# An antibody interface on a coenzyme F420-dependent NADP oxidoreductase

How can an antibody grip a surface that mixes acidic helices with loops bearing arginines, a tryptophan and exposed backbone? Each polar group it buries gives up water and needs a replacement partner, while the nonpolar patches call for a close fit. Here that surface belongs to a coenzyme F420-dependent NADP oxidoreductase from Actinomycetes, and the binder is an antibody Fv.

Target sequence: MEAALSSVVGIEGKTVLDATNLYGGTKPPAGFASNAEYVRSVTGGPTAKTFNANFASLFDRVPDARVWPSNLWSGDDQAKDVVERLSLDAGYEAIRLGQLTAASIQEGLAGVLFGIAQSGLGEFVYRMAPPEQL

Starting Fv: VH: QVQLQQPGSELVRPGASVKLSCKASGYTFTNRNMHWVKQRPGQGLEWIGNIAPKDGETNYNEKFKRKATLTVDTSSNTAYMELSSLTSEDSAVYFCTVTRVIYWGQGTSVTVSS VL: DVVMTQTPLSLPVSLGDQASISCRSSQSLDDPEAISQFHWYLQKPGQSPKLLIYKVSKRVSGVPDRFSGSGSGTDFTLKISRVEAEDLGVYFCSQGFDDQYTFGGGTKLEIK

The two are predicted to dock like this:
């Protein structure tokens, strides 16, 4: 059973947020480029990949952060308002990577995050902003 | 969903103290600092201070250091603000807010009557 | 303390007009914390302030695109391109640099 279903907000035509990742050469279900695209095929509604590129252990420290960290998302246009509202509620600025077809790239990011954390930085937050807003 | 529940009004006498409550739900109470804001009738907003529920550490606006005392009760997910030595200048609506002053309670109207 | 000076204090408009509200800070708000903590709120009578724009220019989900925020340094502006009846109320700006929050004095947007 794919862990993707444990990360969904709703089923059967409702907006679904998929927070799953691909680790260590793990592949999406056969015929899909990403877990998020598989989830959309099962649920039939607007779908986004989000919250997969932030360390869950830090979620309790972010709401009071003085500078807003970023939360990447990829998904259908109809999921935008839900993603932005939940990001704001969690203390993040939502940053859009693209349509749901970009979820495969976003799912692969776990390896990058893990590699950075293990190379001496530890668990971290990030900001993606134009240079003049850094 | 973040919710902050405050009593609607308090009627108090000059020179007395009052303890205002703010009951939180929809998030882990100890993870977010609680802020308090004053609004006098027909006037702007003044930040009073905040408290970290995790350890009770407070940070006050200097104007309110001798007026307000912030506390929390983590067993009931409730933040408190005690206002002392009340005068008519303390008659106002008092809000609690969380998450970098983004989510607001409905406010408690304090009336100091002579 | 950072003082926020908001003008005008009262802004009478006709429905459909453009409205512009200014907020000026006593010191420059150039760094990422200052930008992250600069917000606009709308308050209706008997209600708490509601977040409208955060981080200078970012609309909260569900806020119509007729609202826009802009500015940098000491000068910040909220614009409403076509005022509707639901937009009436009091607007506040805020800043929260160094965990010390201050608010503008408010602008009442009202008909005629």
């Amino acid at each position: 059973m794919e862990a993707a279903l444990s990360s969904v907000v709703g089923i059967e035509g409702k907006t679904v947020l998929d927070a799953t990742n691909l680790y260590g050469g793990t592949k999406p279900p056969a015929g899909f480029a990403s877990n998020a695209e598989y989830v959309r095929s099962v649920t039939g509604g607007p779908t986004a990949k989000t919250f997969n590129a932030n360390f869950a252990s830090l979620f309790d420290r972010v709401p009071d952060a003085r500078v807003w960290p970023s939360n990447l998302w990829s998904g259908d246009d109809q999921a935008k308002d839900v993603v932005e509202r939940l990001s704001l509620d969690a203390g993040y600025e939502a940053i859009r990577l693209g349509q749901l077809t970009a979820a495969s790239i976003q799912e692969g990011l776990a390896g990058v995050l893990f590699g950075i954390a293990q190379s001496g930085l530890g668990e971290f937050v990030y900001r993606m902003a134009p240079p003049e807003q850094l | 969903q973040v919710q902050l529940q405050q009593p609607g009004s308090e009627l108090v006498r000059p020179g007395a103290s009052v303890k205002l409550s703010c009951k939180a739900s929809g998030y882990t109470f100890t993870n977010r600092n609680m802020h308090w804001v004053k609004q006098r009738p027909g006037q702007g907003l003044e930040w009073i201070g905040n408290i970290a529920p995790k350890d009770g550490e407070t940070n006050y606006n200097e104007k309110f250091k001798r007026k307000a005392t912030l506390t929390v009760d983590t067993s009931s997910n409730t933040a408190y603000m005690e206002l002392s030595s009340l005068t008519s200048e303390d008659s106002a609506v008092y809000f609690c807010t969380v998450t970098r002053v983004i989510y607001w309670g409905q406010g408690t109207s304090v009336t100091v009557s002579s | 303390d950072v003082v926020m000076t908001q003008t005008p204090l009262s802004l009478p408009v006709s429905l459909g007009d453009q409205a512009s509200i200014s907020c000026r800070s006593s010191q420059s708000l150039d760094d990422p914390e200052a930008i992250s903590q600069f917000h606009w709120y709308l308050q209706k009578p008997g209600q708490s302030p509601k977040l409208l724009i955060y981080k200078v220019s970012k609309r909260v989900s569900g806020v119509p695109d007729r609202f826009s925020g802009s500015g940098s340094g000491t000068d910040f502006t909220l614009k409403i391109s076509r005022v509707e009846a639901e937009d009436l109320g009091v607007y506040f700006c805020s800043q929260g640099f160094d965990d010390q929050y201050t608010f503008g004095g408010g602008t009442k947007l009202e008909i005629k």

All structures are models, and every gain, loss or tie is a computed estimate rather than a measurement. Numbering runs sequentially along each chain. Antibody residues are labeled heavy or light; unlabeled residues belong to the target. Each candidate is built on and compared with the reference, the best design so far.

## The light chain around Trp68 and Glu93

The first candidate combines light Lys55Phe with light Tyr101Phe, and computed binding is essentially unchanged. Light Lys55 lies against the target's Trp68 and Glu93, forming a salt bridge with the latter. Phenylalanine keeps the packing without the charge, while light position 101 has no steady contact in either form. The salt bridge therefore seems dispensable in this setting. The starting design remains the reference.

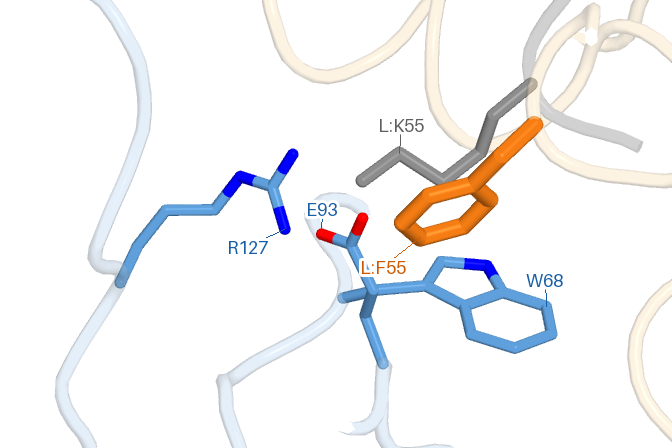
Light Lys55Phe beside Trp68, Glu93 and Arg127, with the old side chain in gray, the new one in orange and target residues in blue. Dashes in these pictures mark polar contacts in a single prediction; the text counts only contacts that most of the models share.

Light Pro32Val with light Tyr54Trp is predicted to boost binding. At light framework position 54, tryptophan retains the tyrosine's contacts with Trp68 and Leu88 and also reaches Glu93. In CDR-L1, valine adds Val67 and Gln133 to the proline's contact with Leu134. Heavy Arg100 also engages Ala65 and Val67 more closely. Broader packing plausibly explains the gain, and both mutations enter the reference.

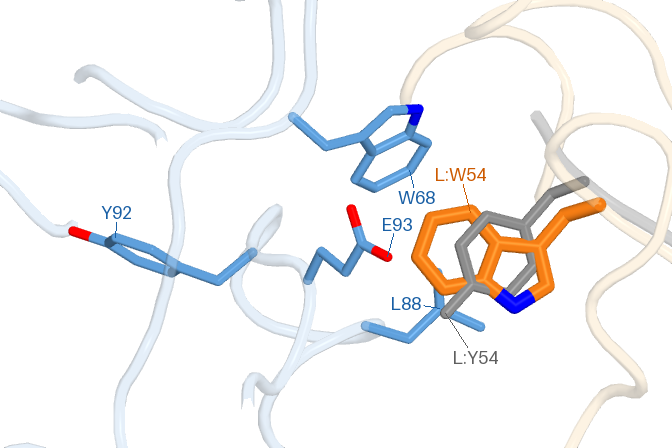
Light Tyr54Trp with the target's Trp68, Leu88, Tyr92 and Glu93.

With light Gln37Tyr and light Lys55Tyr, computed binding goes down sharply. Light Tyr37 trades a hydrogen bond to the Arg66 backbone for one to the Ala65 backbone, and rests against Arg66 and Trp68. Light Tyr55 abandons Glu93 and bonds to Arg127. Meanwhile, heavy Arg100 and light Ser36 lose their hold on Val67, suggesting that the added bulk displaces neighbors. Neither mutation is kept.

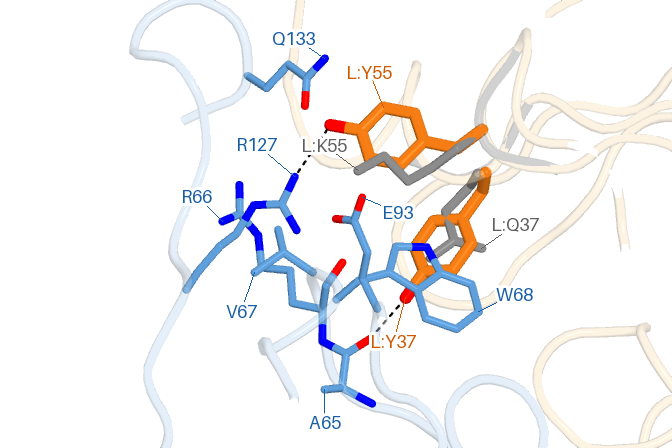
Light Lys55Tyr and light Gln37Tyr around the target's Ala65 to Trp68, Glu93 and Arg127.

## The Pro63 to Trp68 segment and its flanks

Heavy Tyr103Leu with light Glu33Asn ranks lower than the reference, which stands. Leucine still touches Asp89 but cannot supply the tyrosine's hydrogen bond. Asparagine likewise stays against Arg66 but forms no salt bridge. Both retain contact while giving up a polar partnership, and either loss could be responsible.

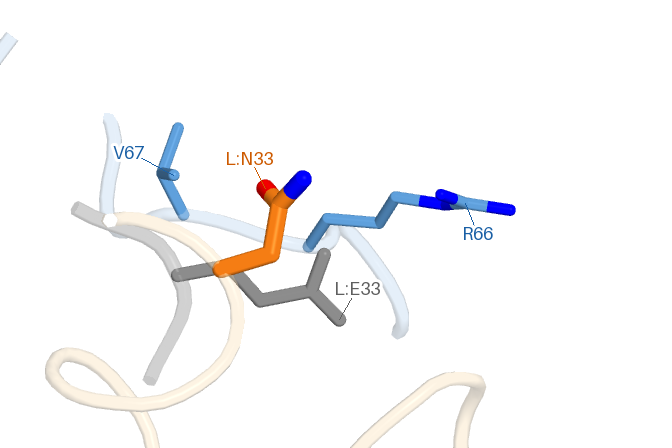
Light Glu33Asn next to the target's Arg66 and Val67.

Heavy Val101Ile and the reversion light Val32Pro leave predicted binding about level, so the reference is retained. Heavy position 101 makes no steady contact with either side chain. The restored proline touches only Leu134, giving up Val67 and Gln133, while new contacts appear elsewhere with Asp60 and Arg66. This tie hints that light Trp54 supplied more of the earlier gain than light Val32.

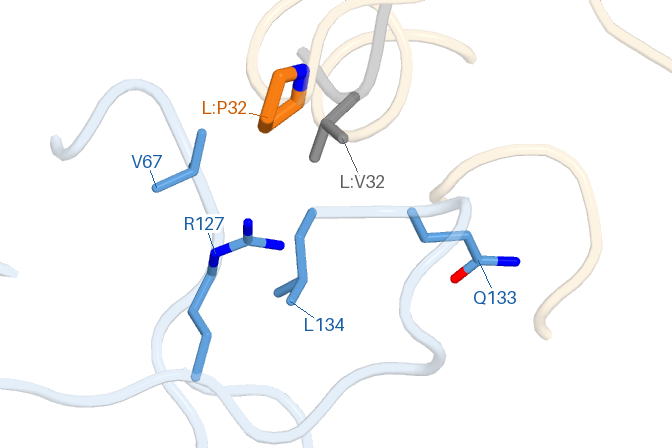
Light Val32Pro among the target's Val67, Arg127, Gln133 and Leu134.

The pairing of heavy Asn33Arg and heavy Arg100Met is computed to be unfavorable and is set aside. Heavy position 33 keeps its packing and backbone hydrogen bond with Asp64. In CDR-H3, however, heavy Arg100 had bonded to the backbone of Pro63, Ala65, Val67 and Gly91, whereas methionine only lies against Trp68. Leaving those backbone groups without a donor is the likely cost, despite new light-chain contacts with Arg66.

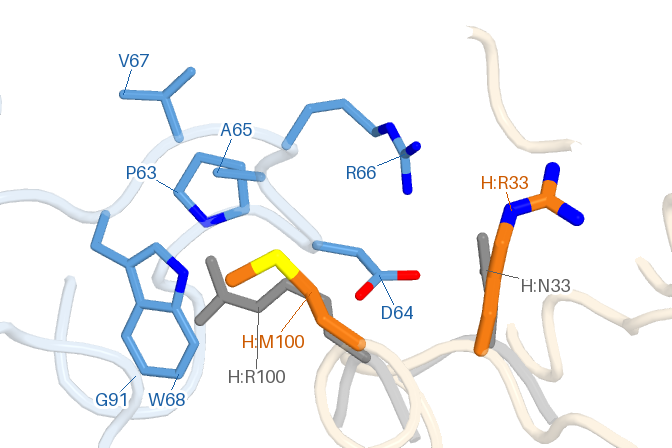
Heavy Arg100Met and heavy Asn33Arg along the target's Pro63 to Trp68 and Gly91.

Heavy Thr28Pro with light Glu33Leu is predicted to diminish binding greatly and is discarded. Heavy Thr28 only grazed Asp60, while light Glu33 paired with Arg66. The new complex cannot be modeled with confidence, so its contacts offer no explanation. Leucine cannot balance arginine's charge, but proline could also disturb CDR-H1.

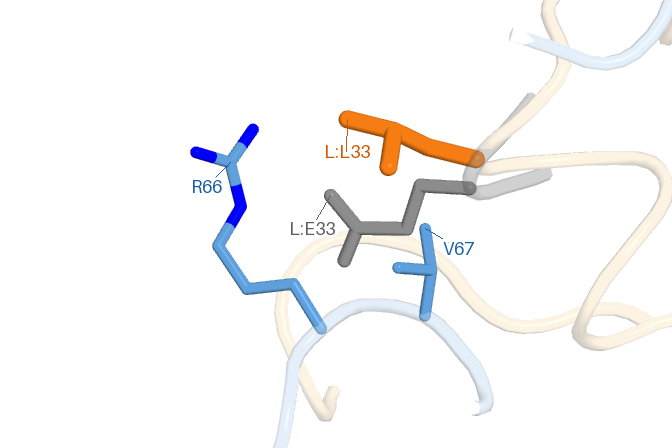
Light Glu33Leu with the target's Arg66 and Val67.

For heavy Arg100Lys with light Gln37Met, computed binding goes up. Lysine preserves the hydrogen bonds to the Pro63, Ala65 and Val67 backbone, though not to Gly91, and still touches Trp68. Methionine exchanges glutamine's hydrogen bond for packing along Arg66, Val67 and Trp68. Its flexible chain may fit where the rigid tyrosine did not, although the two mutations' contributions cannot be separated. This candidate becomes the reference.

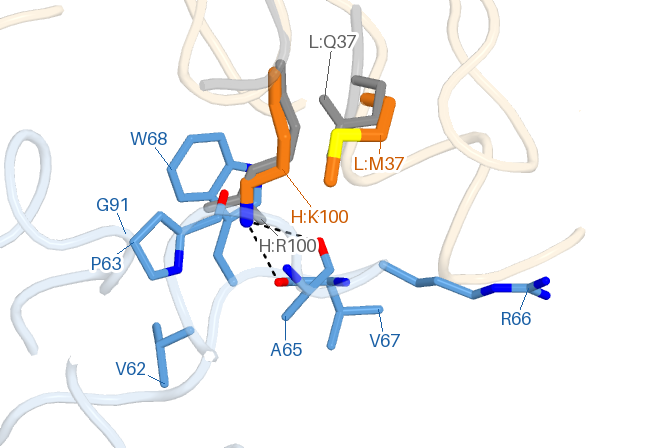
Heavy Arg100Lys and light Gln37Met beside the target's Val62 and Pro63, Ala65 to Trp68, and Gly91.

Heavy Ile102Thr together with light Ser36Thr ranks far lower, and neither is carried forward. Heavy Ile102 covered Trp68 and Leu88; the smaller, polar threonine scarcely reaches Trp68. Light Thr36 maintains the backbone hydrogen bond to Trp68 but loses serine's contact with Val67. Thinner coverage of this nonpolar patch probably contributes to the decline.

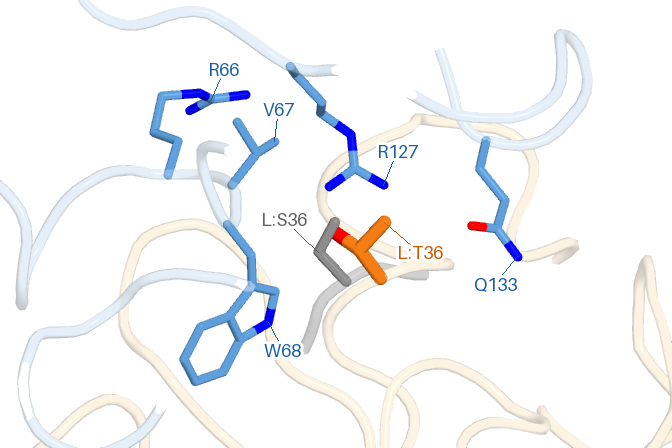
Light Ser36Thr near the target's Arg66, Val67, Trp68 and Arg127.

Introducing heavy Arg32Leu and light Val32Leu is computed to be strongly unfavorable, leaving the reference in place. Heavy Arg32 had rested on Pro63 and bonded to the Asp89 backbone, and light Val32 had touched Val67 and Leu134. No reliable arrangement emerges for the mutant. Loss of the arginine's donor is a reasonable suspicion, but no more.

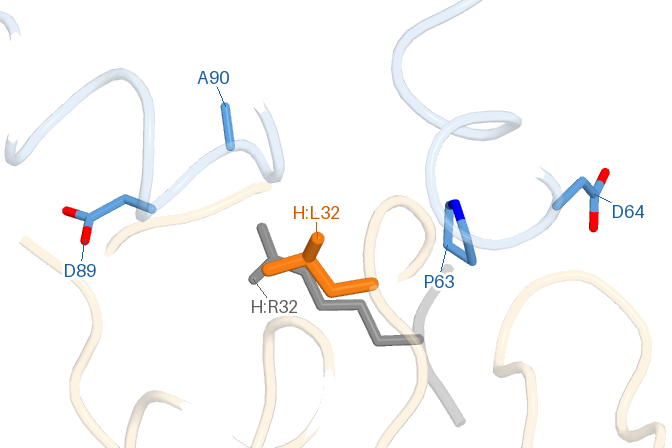
Heavy Arg32Leu with the target's Pro63, Asp64, Asp89 and Ala90.

## CDR-L1 between Arg66 and Arg127

When heavy Asn31Lys accompanies light Ser36Thr, computed binding drops steeply and the pair is rejected. Lysine touches Asp60 but loses asparagine's hydrogen bond, with no salt bridge in return. Light Thr36 again loses Val67, and light Met37 again slips off Arg66. That repetition suggests that threonine's branched side chain fits poorly here, though it is never tested alone.

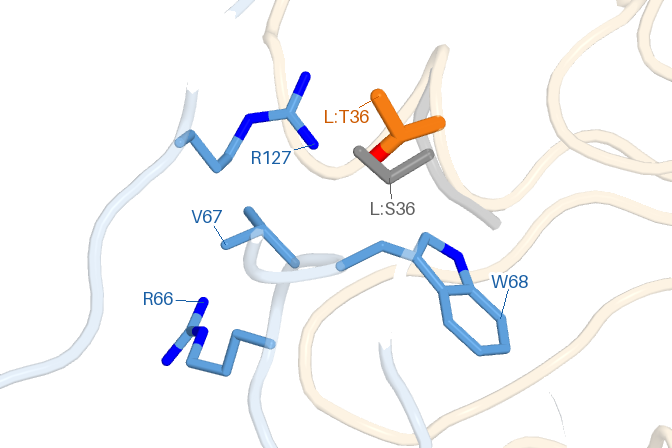
Light Ser36Thr alongside the target's Arg66 to Trp68 and Arg127.

Heavy Tyr103Phe with light Ser36Glu is predicted to diminish binding and is not adopted. Glutamate adds a salt bridge to Arg127, plus packing and a further hydrogen bond with Trp68. Against this, phenylalanine lacks the hydroxyl that bonded to Asp89, light Met37 loses Arg66 and Trp68, and light Val32 loses Val67. These losses apparently outweigh the new ion pair.

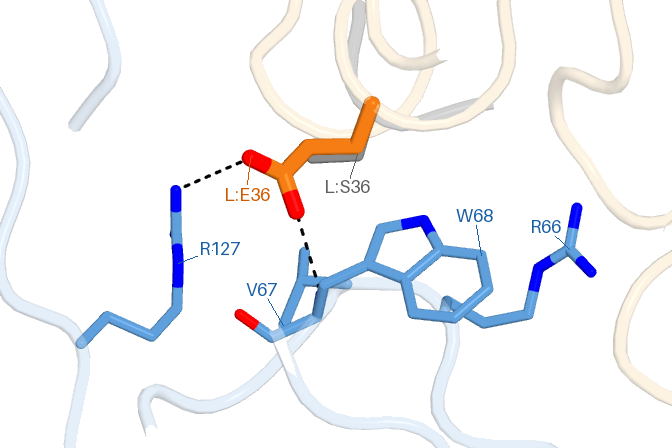
Light Ser36Glu with the target's Arg66, Val67, Trp68 and Arg127.

Heavy Asn33Lys with light Ser36Asp ranks higher and becomes the reference. Aspartate makes the same contacts as glutamate, including the Arg127 salt bridge, but now heavy Tyr103 is intact and light Met37 stays on Arg66. Light Gly96, Asp99 and Tyr101 also gain polar contacts with Arg66, while heavy Lys100 loses its bonds to Pro63 and Val67. Heavy Lys33 meets Asp64 just as asparagine did, though its charge may suit that acidic neighbor. Better charge matching is a plausible reason for the gain.

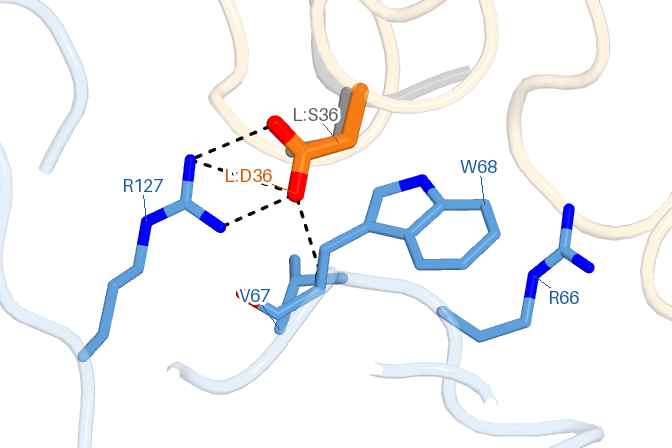
Light Ser36Asp with the target's Arg66, Val67, Trp68 and Arg127.

Heavy Ile102Leu plus light Lys55His ranks much lower, so the reference holds. Leucine touches Trp68 and Leu88, as isoleucine did. Histidine hydrogen-bonds to Glu93 and Arg127 but gives up the salt bridge and the packing on Trp68, and light Gly96 and Asp99 release Arg66. Since phenylalanine was tolerated at light position 55, lost packing may matter more than lost charge.

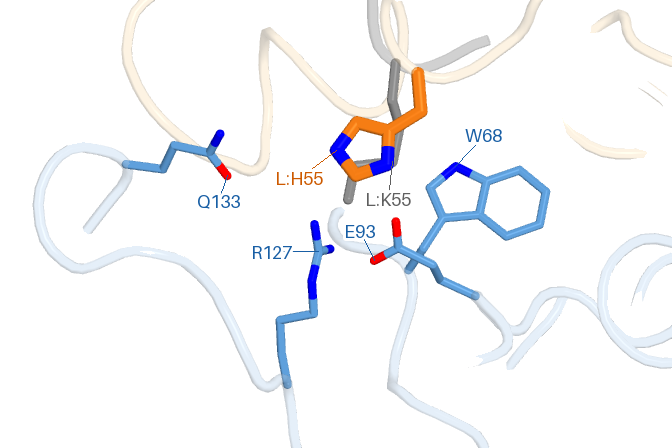
Light Lys55His among the target's Trp68, Glu93, Arg127 and Gln133.

With light Asp36Phe and light Asp99Leu, computed binding goes down markedly, and both are dropped. Phenylalanine lies against Val67, Trp68 and Arg127 but loses the hydrogen bonds and salt bridge. Leucine forfeits the salt bridge to Arg66 and only brushes Asp64. Light Gly96 and Tyr101 also let go of Arg66, and a new ion pair from light Asp98 evidently cannot compensate.

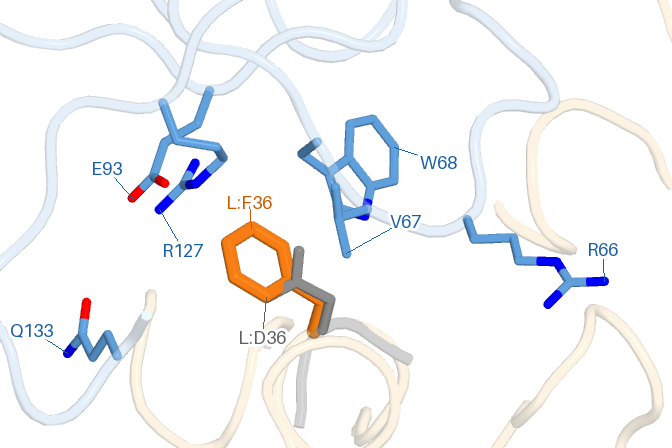
Light Asp36Phe near the target's Arg66 to Trp68, Glu93 and Arg127.

## The assembled interface

The best design carries heavy Asn33Lys and Arg100Lys with light Pro32Val, Ser36Asp, Gln37Met and Tyr54Trp. It ranks far higher than the starting Fv in predicted binding, and its modeled interface is moderately confident.

Final Fv: VH: QVQLQQPGSELVRPGASVKLSCKASGYTFTNRKMHWVKQRPGQGLEWIGNIAPKDGETNYNEKFKRKATLTVDTSSNTAYMELSSLTSEDSAVYFCTVTKVIYWGQGTSVTVSS VL: DVVMTQTPLSLPVSLGDQASISCRSSQSLDDVEAIDMFHWYLQKPGQSPKLLIWKVSKRVSGVPDRFSGSGSGTDFTLKISRVEAEDLGVYFCSQGFDDQYTFGGGTKLEIK

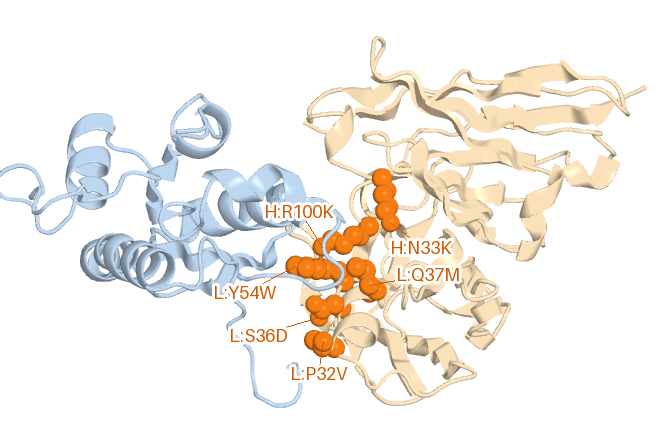
The whole final complex, with the target in pale blue, the antibody in pale orange and side chains that differ from the start as orange spheres.

Because mutations came in pairs, lessons about single positions remain inferences. At the center, the predictions favor covering Trp68 and Leu88 with a large aromatic at light 54 and isoleucine at heavy 102. Light 55 should stay packed against Trp68 and Glu93, as lysine or phenylalanine does, and light 37 suits a flexible methionine.

Around that core, they favor complementary polar groups: a positively charged donor at heavy 100 for the backbone around Ala65, acids at light 33 and 99 for Arg66, and aspartate at light 36 for Arg127. On the acidic side, they favor tyrosine at heavy 103 and arginine at heavy 32 for Asp89, asparagine at heavy 31 for Asp60, and possibly lysine at heavy 33 beside Asp64.

The predictions argue against replacing these polar partners with nonpolar side chains, against threonine at light 36, and against crowding light 37 and 55 with tyrosines. A new contact appears most useful when its neighbors can keep theirs.